The target was a copper-binding protein of the plastocyanin/azurin family from Campylobacterota, and the sequence used may represent a single domain. Its binding site spanned strands and loops, and the binder was a nanobody of 117 residues.

Target sequence: MKKRVSLLLATAAIAASVYAKDYVVVQKNKSFNPNHLKVKVGDRIIFKNDDGFAHNAFSDSEADEFDIGMQKPGQDVAVTMKKPGKVEVECAIHPNMHLTIEVEK

Starting nanobody: QLQLVESGGGLVQAGGSLRLSCTASGSTNMVGWFRQGPGKEREFVASIMIRFGKTYYVDSVKGRFTISRDNAKNTLYLQMNSLKSEDTAVYYCAARQKIGGIFPWHWGKGTRVTVSS

Predicted starting complex, target first:
């Protein structure tokens, strides 16, 4: 009795090697800097708290909804952009802090 | 223009409770309470993200204060329990309207809370 040898050709899906980019947004003096970005789906925004007090970054935009929570001084938090569209980011602690992110496909 | 009307301030003894209300004249997506004590800067107390119901508190009020909202009445509440003298302040309601990505915050006139020992 000869066993059949099934050659399993696992064709790895060719993943187009598009590396996600990291964009740093500094929170200092109760401001986001920069306060406007253009990024692509899959890119990361790194929120760096450079003030001596707590911050936050949240979005209730339909494109990308997120909340990084209460952010201690010196704490960095990354968020990945998942949907194309206009994303308005605010601080839940400090009114008038805002950042606009334009997320492209 | 969005209008915010606070009520429920007053004089209360330490350890007591008080409930603040804030009625908004239009829809909002983020609302909160801030306070300004004598000789101090205005500070964050609590907020609620309306669409998702997520709440945020400053550490000094966690476990004592509860923010909530009645969507049918367009009214924000702050239940303040176990009040301390350091909670004495003018309490301001603040809200952001969801209007096409416009982010100006609107402020009420404030309601005074005095906690006596």
């Amino acid at each position: 009795m000869k066993k059949r040898v099934s050659l399993l050709l696992a064709t790895a899906a060719i993943a187009a090697s598009v590396y996600a980019k990291d964009y740093v947004v500094v929170q200092k003096n109760k401001s986001f800097n920069p306060n406007h970005l253009k990024v692509k789906v899959g890119d990361r925004i790194i929120f760096k708290n450079d003030d001596g007090f707590a911050h936050n970054a949240f979005s209730d935009s339909e494109a990308d909804e997120f909340d990084i929570g209460m952010q201690k001084p010196g704490q960095d938090v990354a968020v990945t952009m998942k949907k194309p569209g206009k994303v308005e980011v605010e601080c839940a602690i400090h009114p008038n802090m805002h950042l606009t992110i334009e997320v492209e496909k | 223009q969005l209008q915010l009307v606070e009520s429920g301030g007053g004089l209360v003894q330490a350890g007591g409770s008080l409930r603040l209300s804030c009625t908004a004249s239009g829809s909002t997506n983020m609302v909160g309470w801030f306070r300004q004590g004598p000789g101090k800067e205005r500070e964050f107390v609590a907020s609620i993200m309306i669409r998702f119901g997520k709440t945020y508190y400053v550490d000094s009020v966690k476990g004592r204060f509860t923010i909530s909202r009645d969507n049918a009445k367009n009214t924000l509440y702050l239940q303040m329990n176990s009040l301390k003298s350091e909670d004495t302040a003018v309490y301001y309601c603040a809200a952001r309207q969801k209007i096409g990505g416009i982010f100006p915050w609107h402020w009420g006139k404030g309601t005074r809370v005095t906690v006596s020992s």

On the target, the strands supplied F58, S59, E88 and E90, while the loops supplied K30, N56, D60, S61, E65, F66, D67, G69, M70, A92, I93 and P95. Numbering ran sequentially along each chain, with no antibody scheme. All structures and outcomes were predicted, and none came from measurement. Each round made swaps in the running best and was compared with it.

Round 1 made M30I+M49N in the starting nanobody, and predicted binding was stronger. Binder I30 lay against target F58 and A92, as the methionine had. Position 49 exchanged packing on target F58 for a hydrogen bond to target D67, which an asparagine amide can donate. Nearby, binder F52 reached target F66, and binder K54 bonded to the backbone of target D67. Neither swap could be credited alone, and both entered the running best.

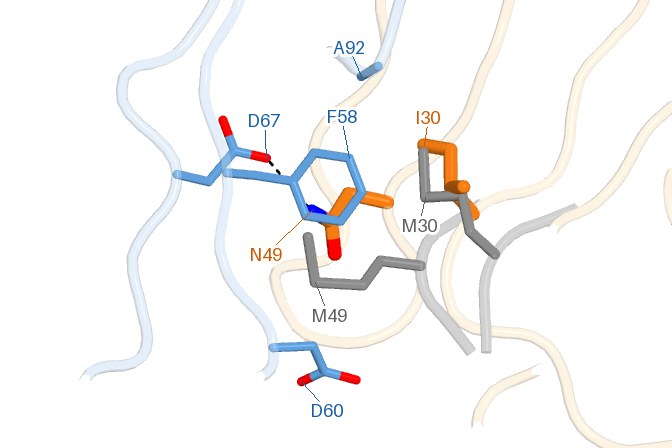
M30I+M49N is shown with target F58, D60, D67 and A92, with old side chains in gray, new ones in orange and target residues in blue. Here and below, any dashes link polar atoms that lie close in one sampled model; only those that persist from model to model count as bonds in the text.

Round 2 tried N29H+W105Y, which was predicted to bind worse. Binder position 29 moved its hydrogen bond from target E90 to target D60, and binder N49 lost its bond to target D67. Y105 still rested on target P95, although its smaller ring may have covered the proline less well than tryptophan did. The pair was dropped.

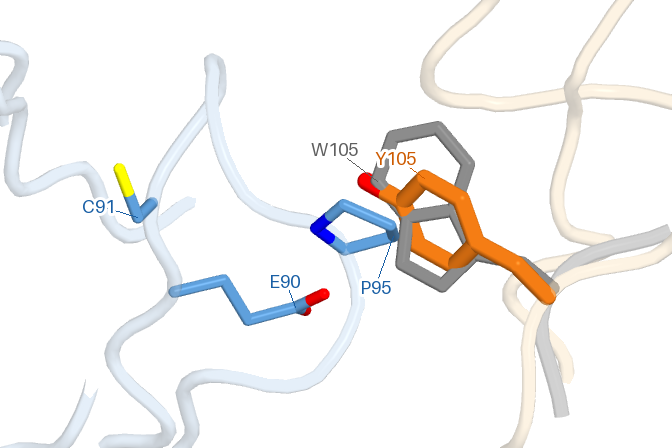
W105Y is shown with target E90, C91 and P95.

With R51I+G101L in round 3, predicted binding was far weaker. Binder R51 had lain against target D60 and formed a salt bridge with target E65, while G101 had only grazed target H98. The variant could not be placed reliably on the target, so its contacts were unknown. Isoleucine may have suited the acidic pair poorly, or leucine may have crowded a loop that needed glycine. Neither was kept.

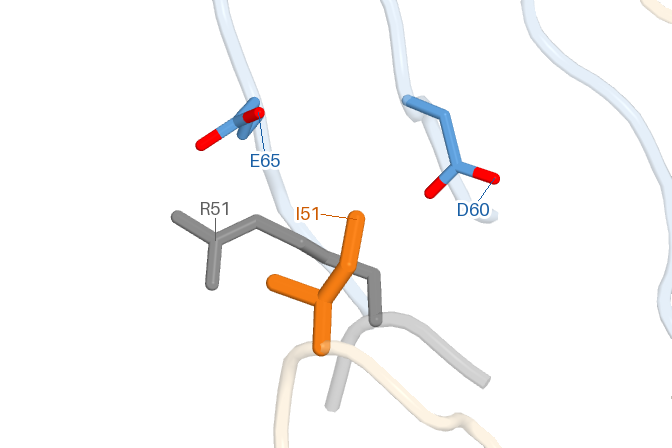
R51I is shown beside target D60 and E65.

Round 4 introduced V31M+R51H, and the design was predicted to bind better. Binder H51 replaced the salt bridge to target E65 with a hydrogen bond and packing against the same residue, suggesting that a compact polar ring could serve in place of a long, charged side chain. Position 31 had no consistent target contact before or after, and binder I102 gained packing on target H98. This became the running best.

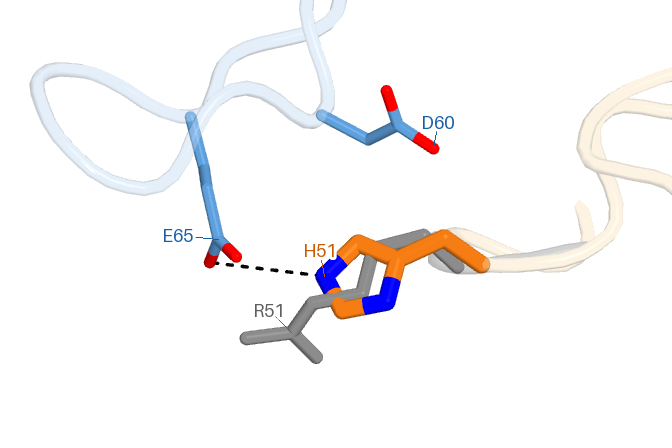
R51H is shown beside target D60 and E65.

Round 5 combined N49M+G53D+T55I and gave stronger predicted binding. Back as methionine, binder position 49 gave up its hydrogen bond to target D67 and settled against target F58 and A92, nonpolar partners suited to its side chain. Positions 53 and 55 made no lasting target contact in either form. Elsewhere, binder F52 reached target F58 and binder E41 formed a salt bridge with target K30, although binder I30 left target A92. All three swaps were carried forward, their separate effects unresolved.

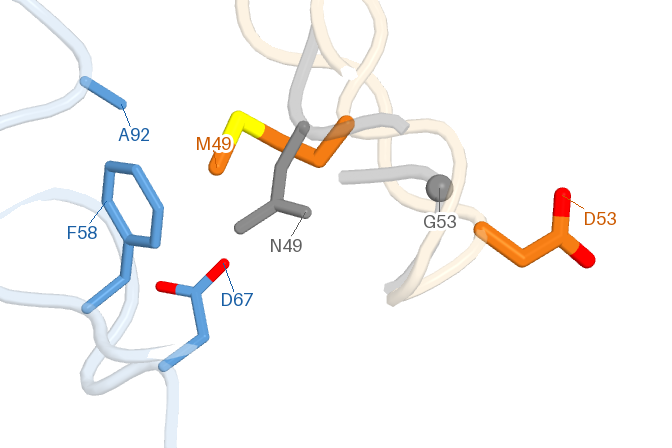
N49M+G53D is shown with target F58, D67 and A92.

In round 6, H51R+F52M was predicted to bind far worse. Binder F52 had spread across target F58, S59, D60, F66 and D67, whereas M52 reached only target D60 and E65. R51 restored the salt bridge to target E65, but binder K54 lost its backbone bond to target D67. A flexible methionine was probably a poor substitute for a broad, flat ring, though arginine may have shared the cost. The running best stood.

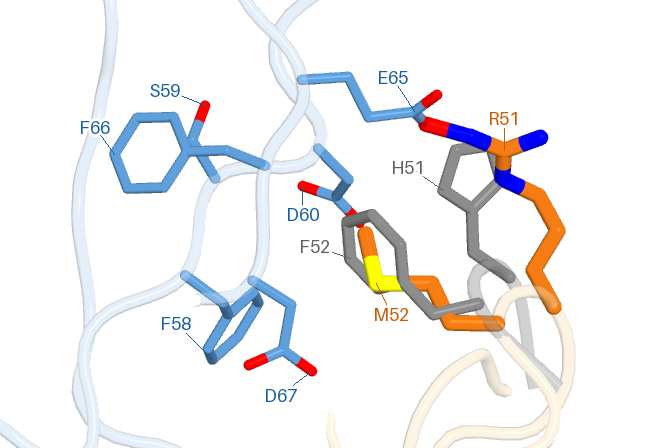
H51R+F52M is shown with target F58, S59, D60, E65, F66 and D67.

Round 7 tested H51N+F52R+W105N, and predicted binding was much weaker. Binder N51 let go of target D60 and E65, and N105 lost the tryptophan's hydrogen bond to target E90 and its packing on target P95. R52 bonded to the backbone of target S59 and touched target D60, but abandoned most of the surface phenylalanine had covered. Added positive charge apparently could not make up for the missing rings, and the swaps were discarded.

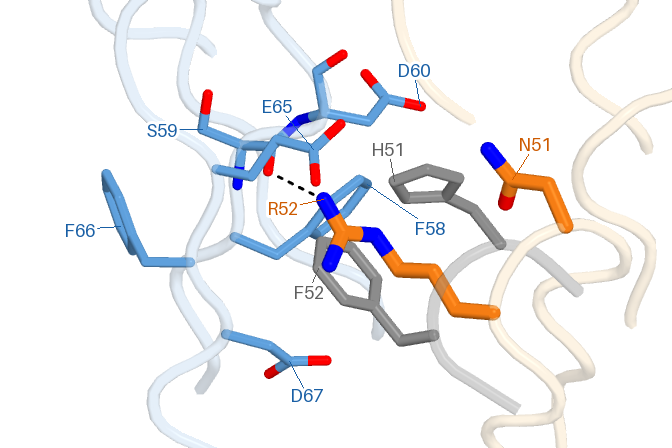
H51N+F52R is shown with target F58, S59, D60, E65, F66 and D67.

The round 8 variant, Y56I+F103K, was predicted to bind worse. Binder I56 kept the packing on target G69 and M70 and added target N56, but had no hydroxyl to bond with target D67. F103 had leaned on target E88, whereas K103 found no stable partner despite its complementary charge. Either loss could have contributed, and neither swap was retained.

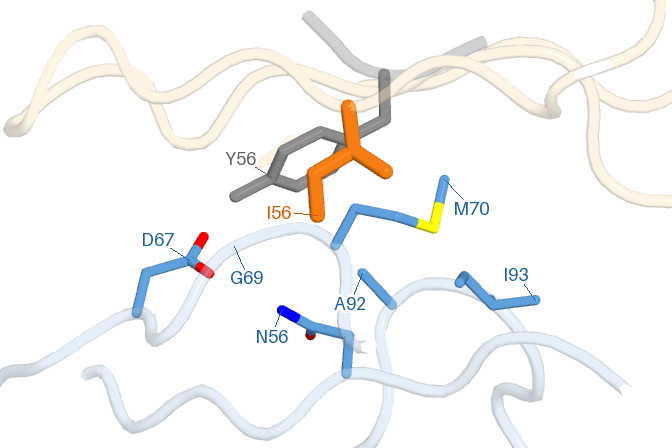
Y56I is shown with target N56, D67, G69, M70, A92 and I93.

Round 9 changed the same positions with Y56R+F103T, making predicted binding far weaker. Binder R56 formed a salt bridge with target D67 and touched target G69, but no longer covered target M70. T103 lost hold of target E88, and binder F52 came off target F58. The new charge pair seemed to be worth less than the packing surrendered, and the running best was unchanged.

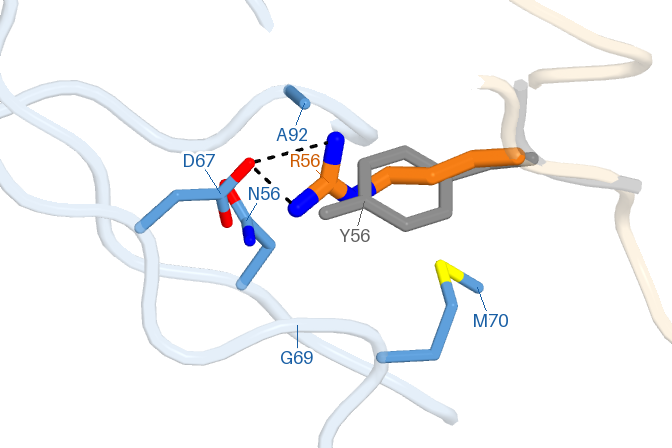
Y56R is shown with target N56, D67, G69, M70 and A92.

Round 10 brought N29V+H51Y+Y56N, which was predicted to bind much worse. Binder V29 touched target D60 but could not hydrogen-bond through its side chain. Y51 lost the histidine's contacts with target D60 and E65, so a ring alone seemed insufficient there. Binder N56 preserved much of the tyrosine's role, bonding to target D67 and lying against target G69 and M70, and it added a bond to the backbone of target M70. The set was rejected.

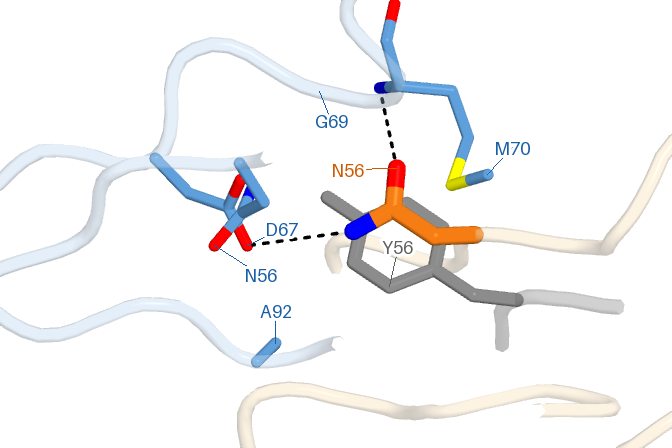
Y56N is shown with target N56, D67, G69, M70 and A92.

After K98H+W105F in round 11, predicted binding was far weaker. Binder K98 had bonded to the backbone of target D60, a residue the histidine only brushed. F105 stayed on target P95 but lacked the indole NH that had bonded to target E90. New hydrogen bonds from the backbone of binder G100 to target D60 apparently did not compensate, and both swaps were left behind.

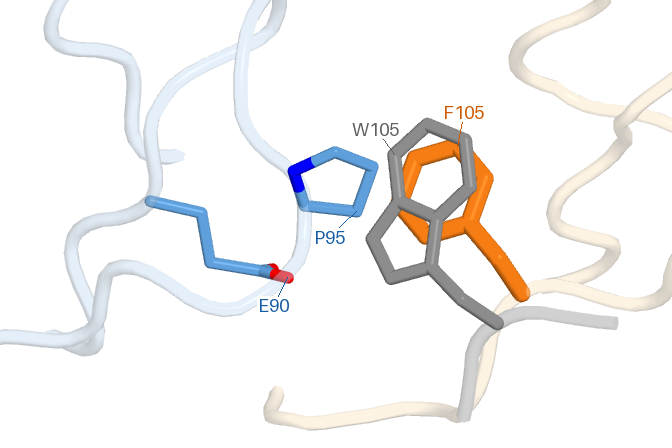
W105F is shown beside target E90 and P95.

Round 12 applied F52G+Y56N, and the variant was predicted to bind worse. Glycine removed all the packing of binder F52, and neighboring H51 lost its hydrogen bond to target E65. Binder N56 made the same contacts as in round 10. The missing phenyl ring was a plausible cause, though the contacts did not explain why the setback was milder than in round 6. The running best remained in place.

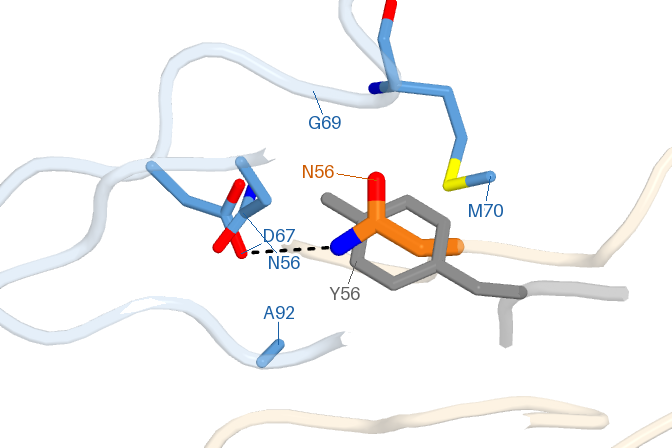
Y56N is shown among target N56, D67, G69, M70 and A92.

In round 13, M49N+W105Y gave weaker predicted binding. Binder N49 regained its hydrogen bond to target D67 at the expense of packing on target F58 and A92. Y105 stayed against target P95, but its hydroxyl did not reproduce the bond to target E90. The pair was dropped. Since M49N had been part of an improvement in round 1 and W105Y part of a setback in round 2, tyrosine was the likelier liability, though neither swap was tested alone.

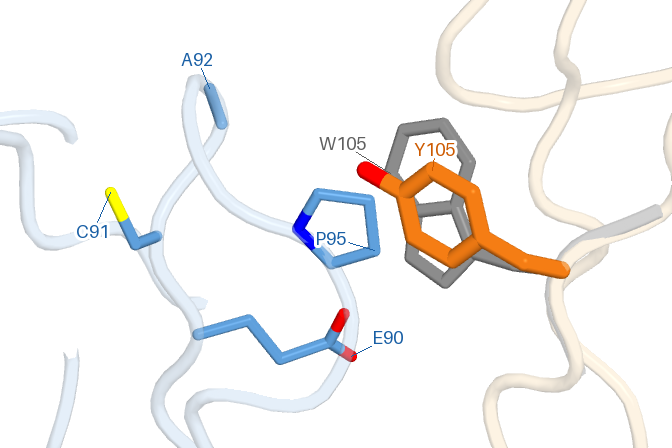
W105Y is shown with target E90, C91, A92 and P95.

Round 14 paired R96G+F103Y, and the design was predicted to bind far worse. Binder R96 had formed salt bridges with target D60 and E90 while lying against target F58 and E90, and glycine did none of this. The nanobody shifted on the target, with Y103 contacting those same residues and hydrogen-bonding to the acids. A neutral tyrosine probably could not replace a positive charge between carboxylates. Neither swap was adopted.

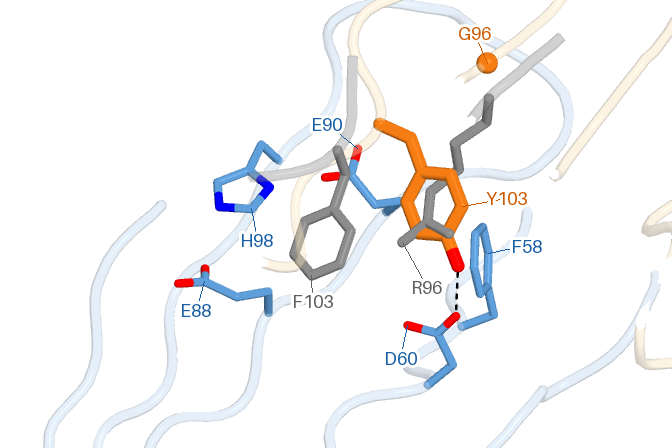
R96G+F103Y is shown with target F58, D60, E88, E90 and H98.

Round 15 made N29T+I30V+P104T, and predicted binding was stronger. Binder T29 only skimmed target D60, to which asparagine had bonded. V30 remained on target F58, and position 104 had no persistent target contact either way. These contacts did not explain the gain, which may have been indirect: binder K98 acquired a salt bridge with target D60, binder F44 met target M70, and binder F103 reached target E90. The variant became the running best.

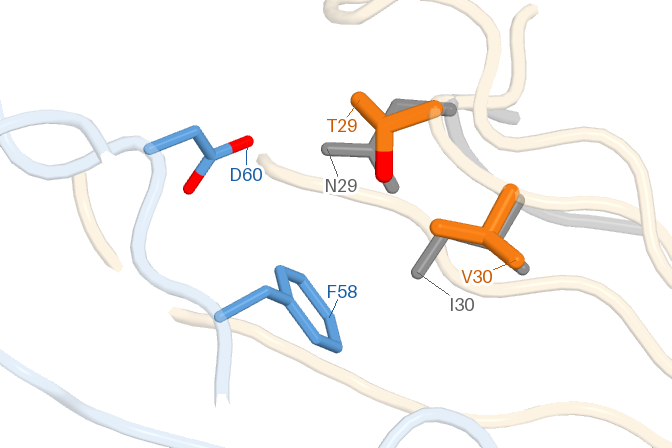
N29T+I30V is shown beside target F58 and D60.

In round 16, M49R+G101D+F103A was predicted to bind much worse. Binder R49 kept the packing on target F58 and A92 and added a salt bridge with target D67. A103, however, lost target E88 and scarcely reached target E90. D101, like the glycine, had no regular partner. Losing the ring or bringing another acid toward an acidic surface may have been costly, and arginine itself could not be cleared. The swaps were not kept.

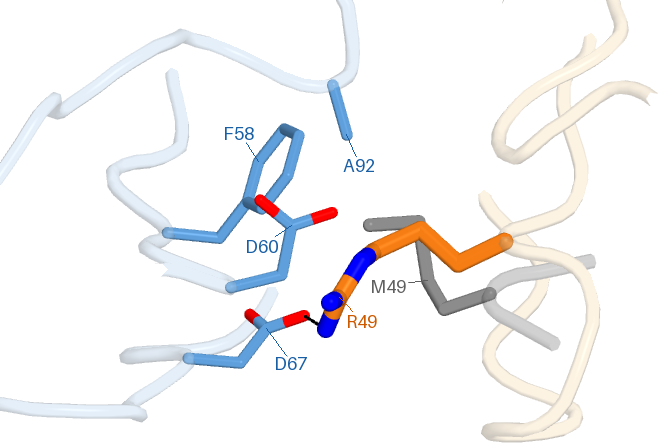
M49R is shown with target F58, D60, D67 and A92.

The best design overall came from round 15 and was predicted to bind far better than the start, with a confidently modelled interface. Its net changes were N29T+M30V+V31M+R51H+G53D+T55I+P104T, position 49 having returned to methionine.

Final nanobody: QLQLVESGGGLVQAGGSLRLSCTASGSTTVMGWFRQGPGKEREFVASIMIHFDKIYYVDSVKGRFTISRDNAKNTLYLQMNSLKSEDTAVYYCAARQKIGGIFTWHWGKGTRVTVSS

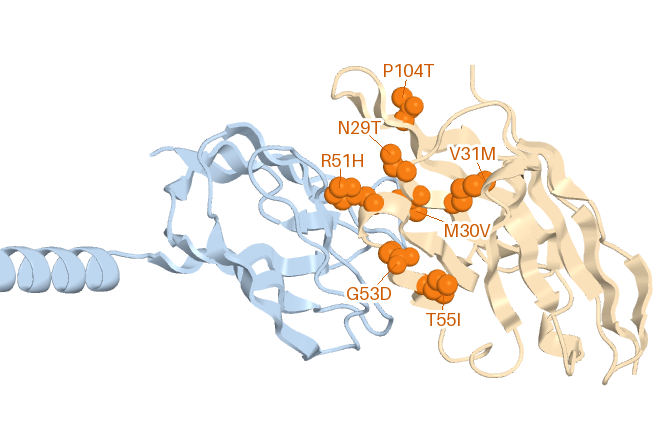
The whole final complex is shown with the target in pale blue, the binder in pale orange and the side chains that differ from the start as orange spheres.

Because swaps always came in groups, the preferences at individual positions remained inferences. The predictions favored a binder that covered this surface with aromatic rings: F52 over the patch around target F58 and F66, Y56 on target G69 and M70, F103 along target E88 and E90, and W105 on target P95. Binder Y56 and W105 also supplied hydrogen bonds to target D67 and E90, respectively. Nonpolar side chains completed the cover, with binder V30 and M49 on target F58, and binder F34, F44 and W107 around target I93 and P95.

For the target's charged residues, the predictions favored well-placed partners: binder R96 between target D60 and E90, K98 at target D60, H51 at target E65, K54 at the backbone of target D67, and E41 opposite target K30. They disfavored designs that removed binder R96 or K98, replaced H51, or shrank the rings at binder positions 52, 56, 103 and 105. Although the site was acidic, every variant that traded one of those rings for a positive charge was predicted to bind worse.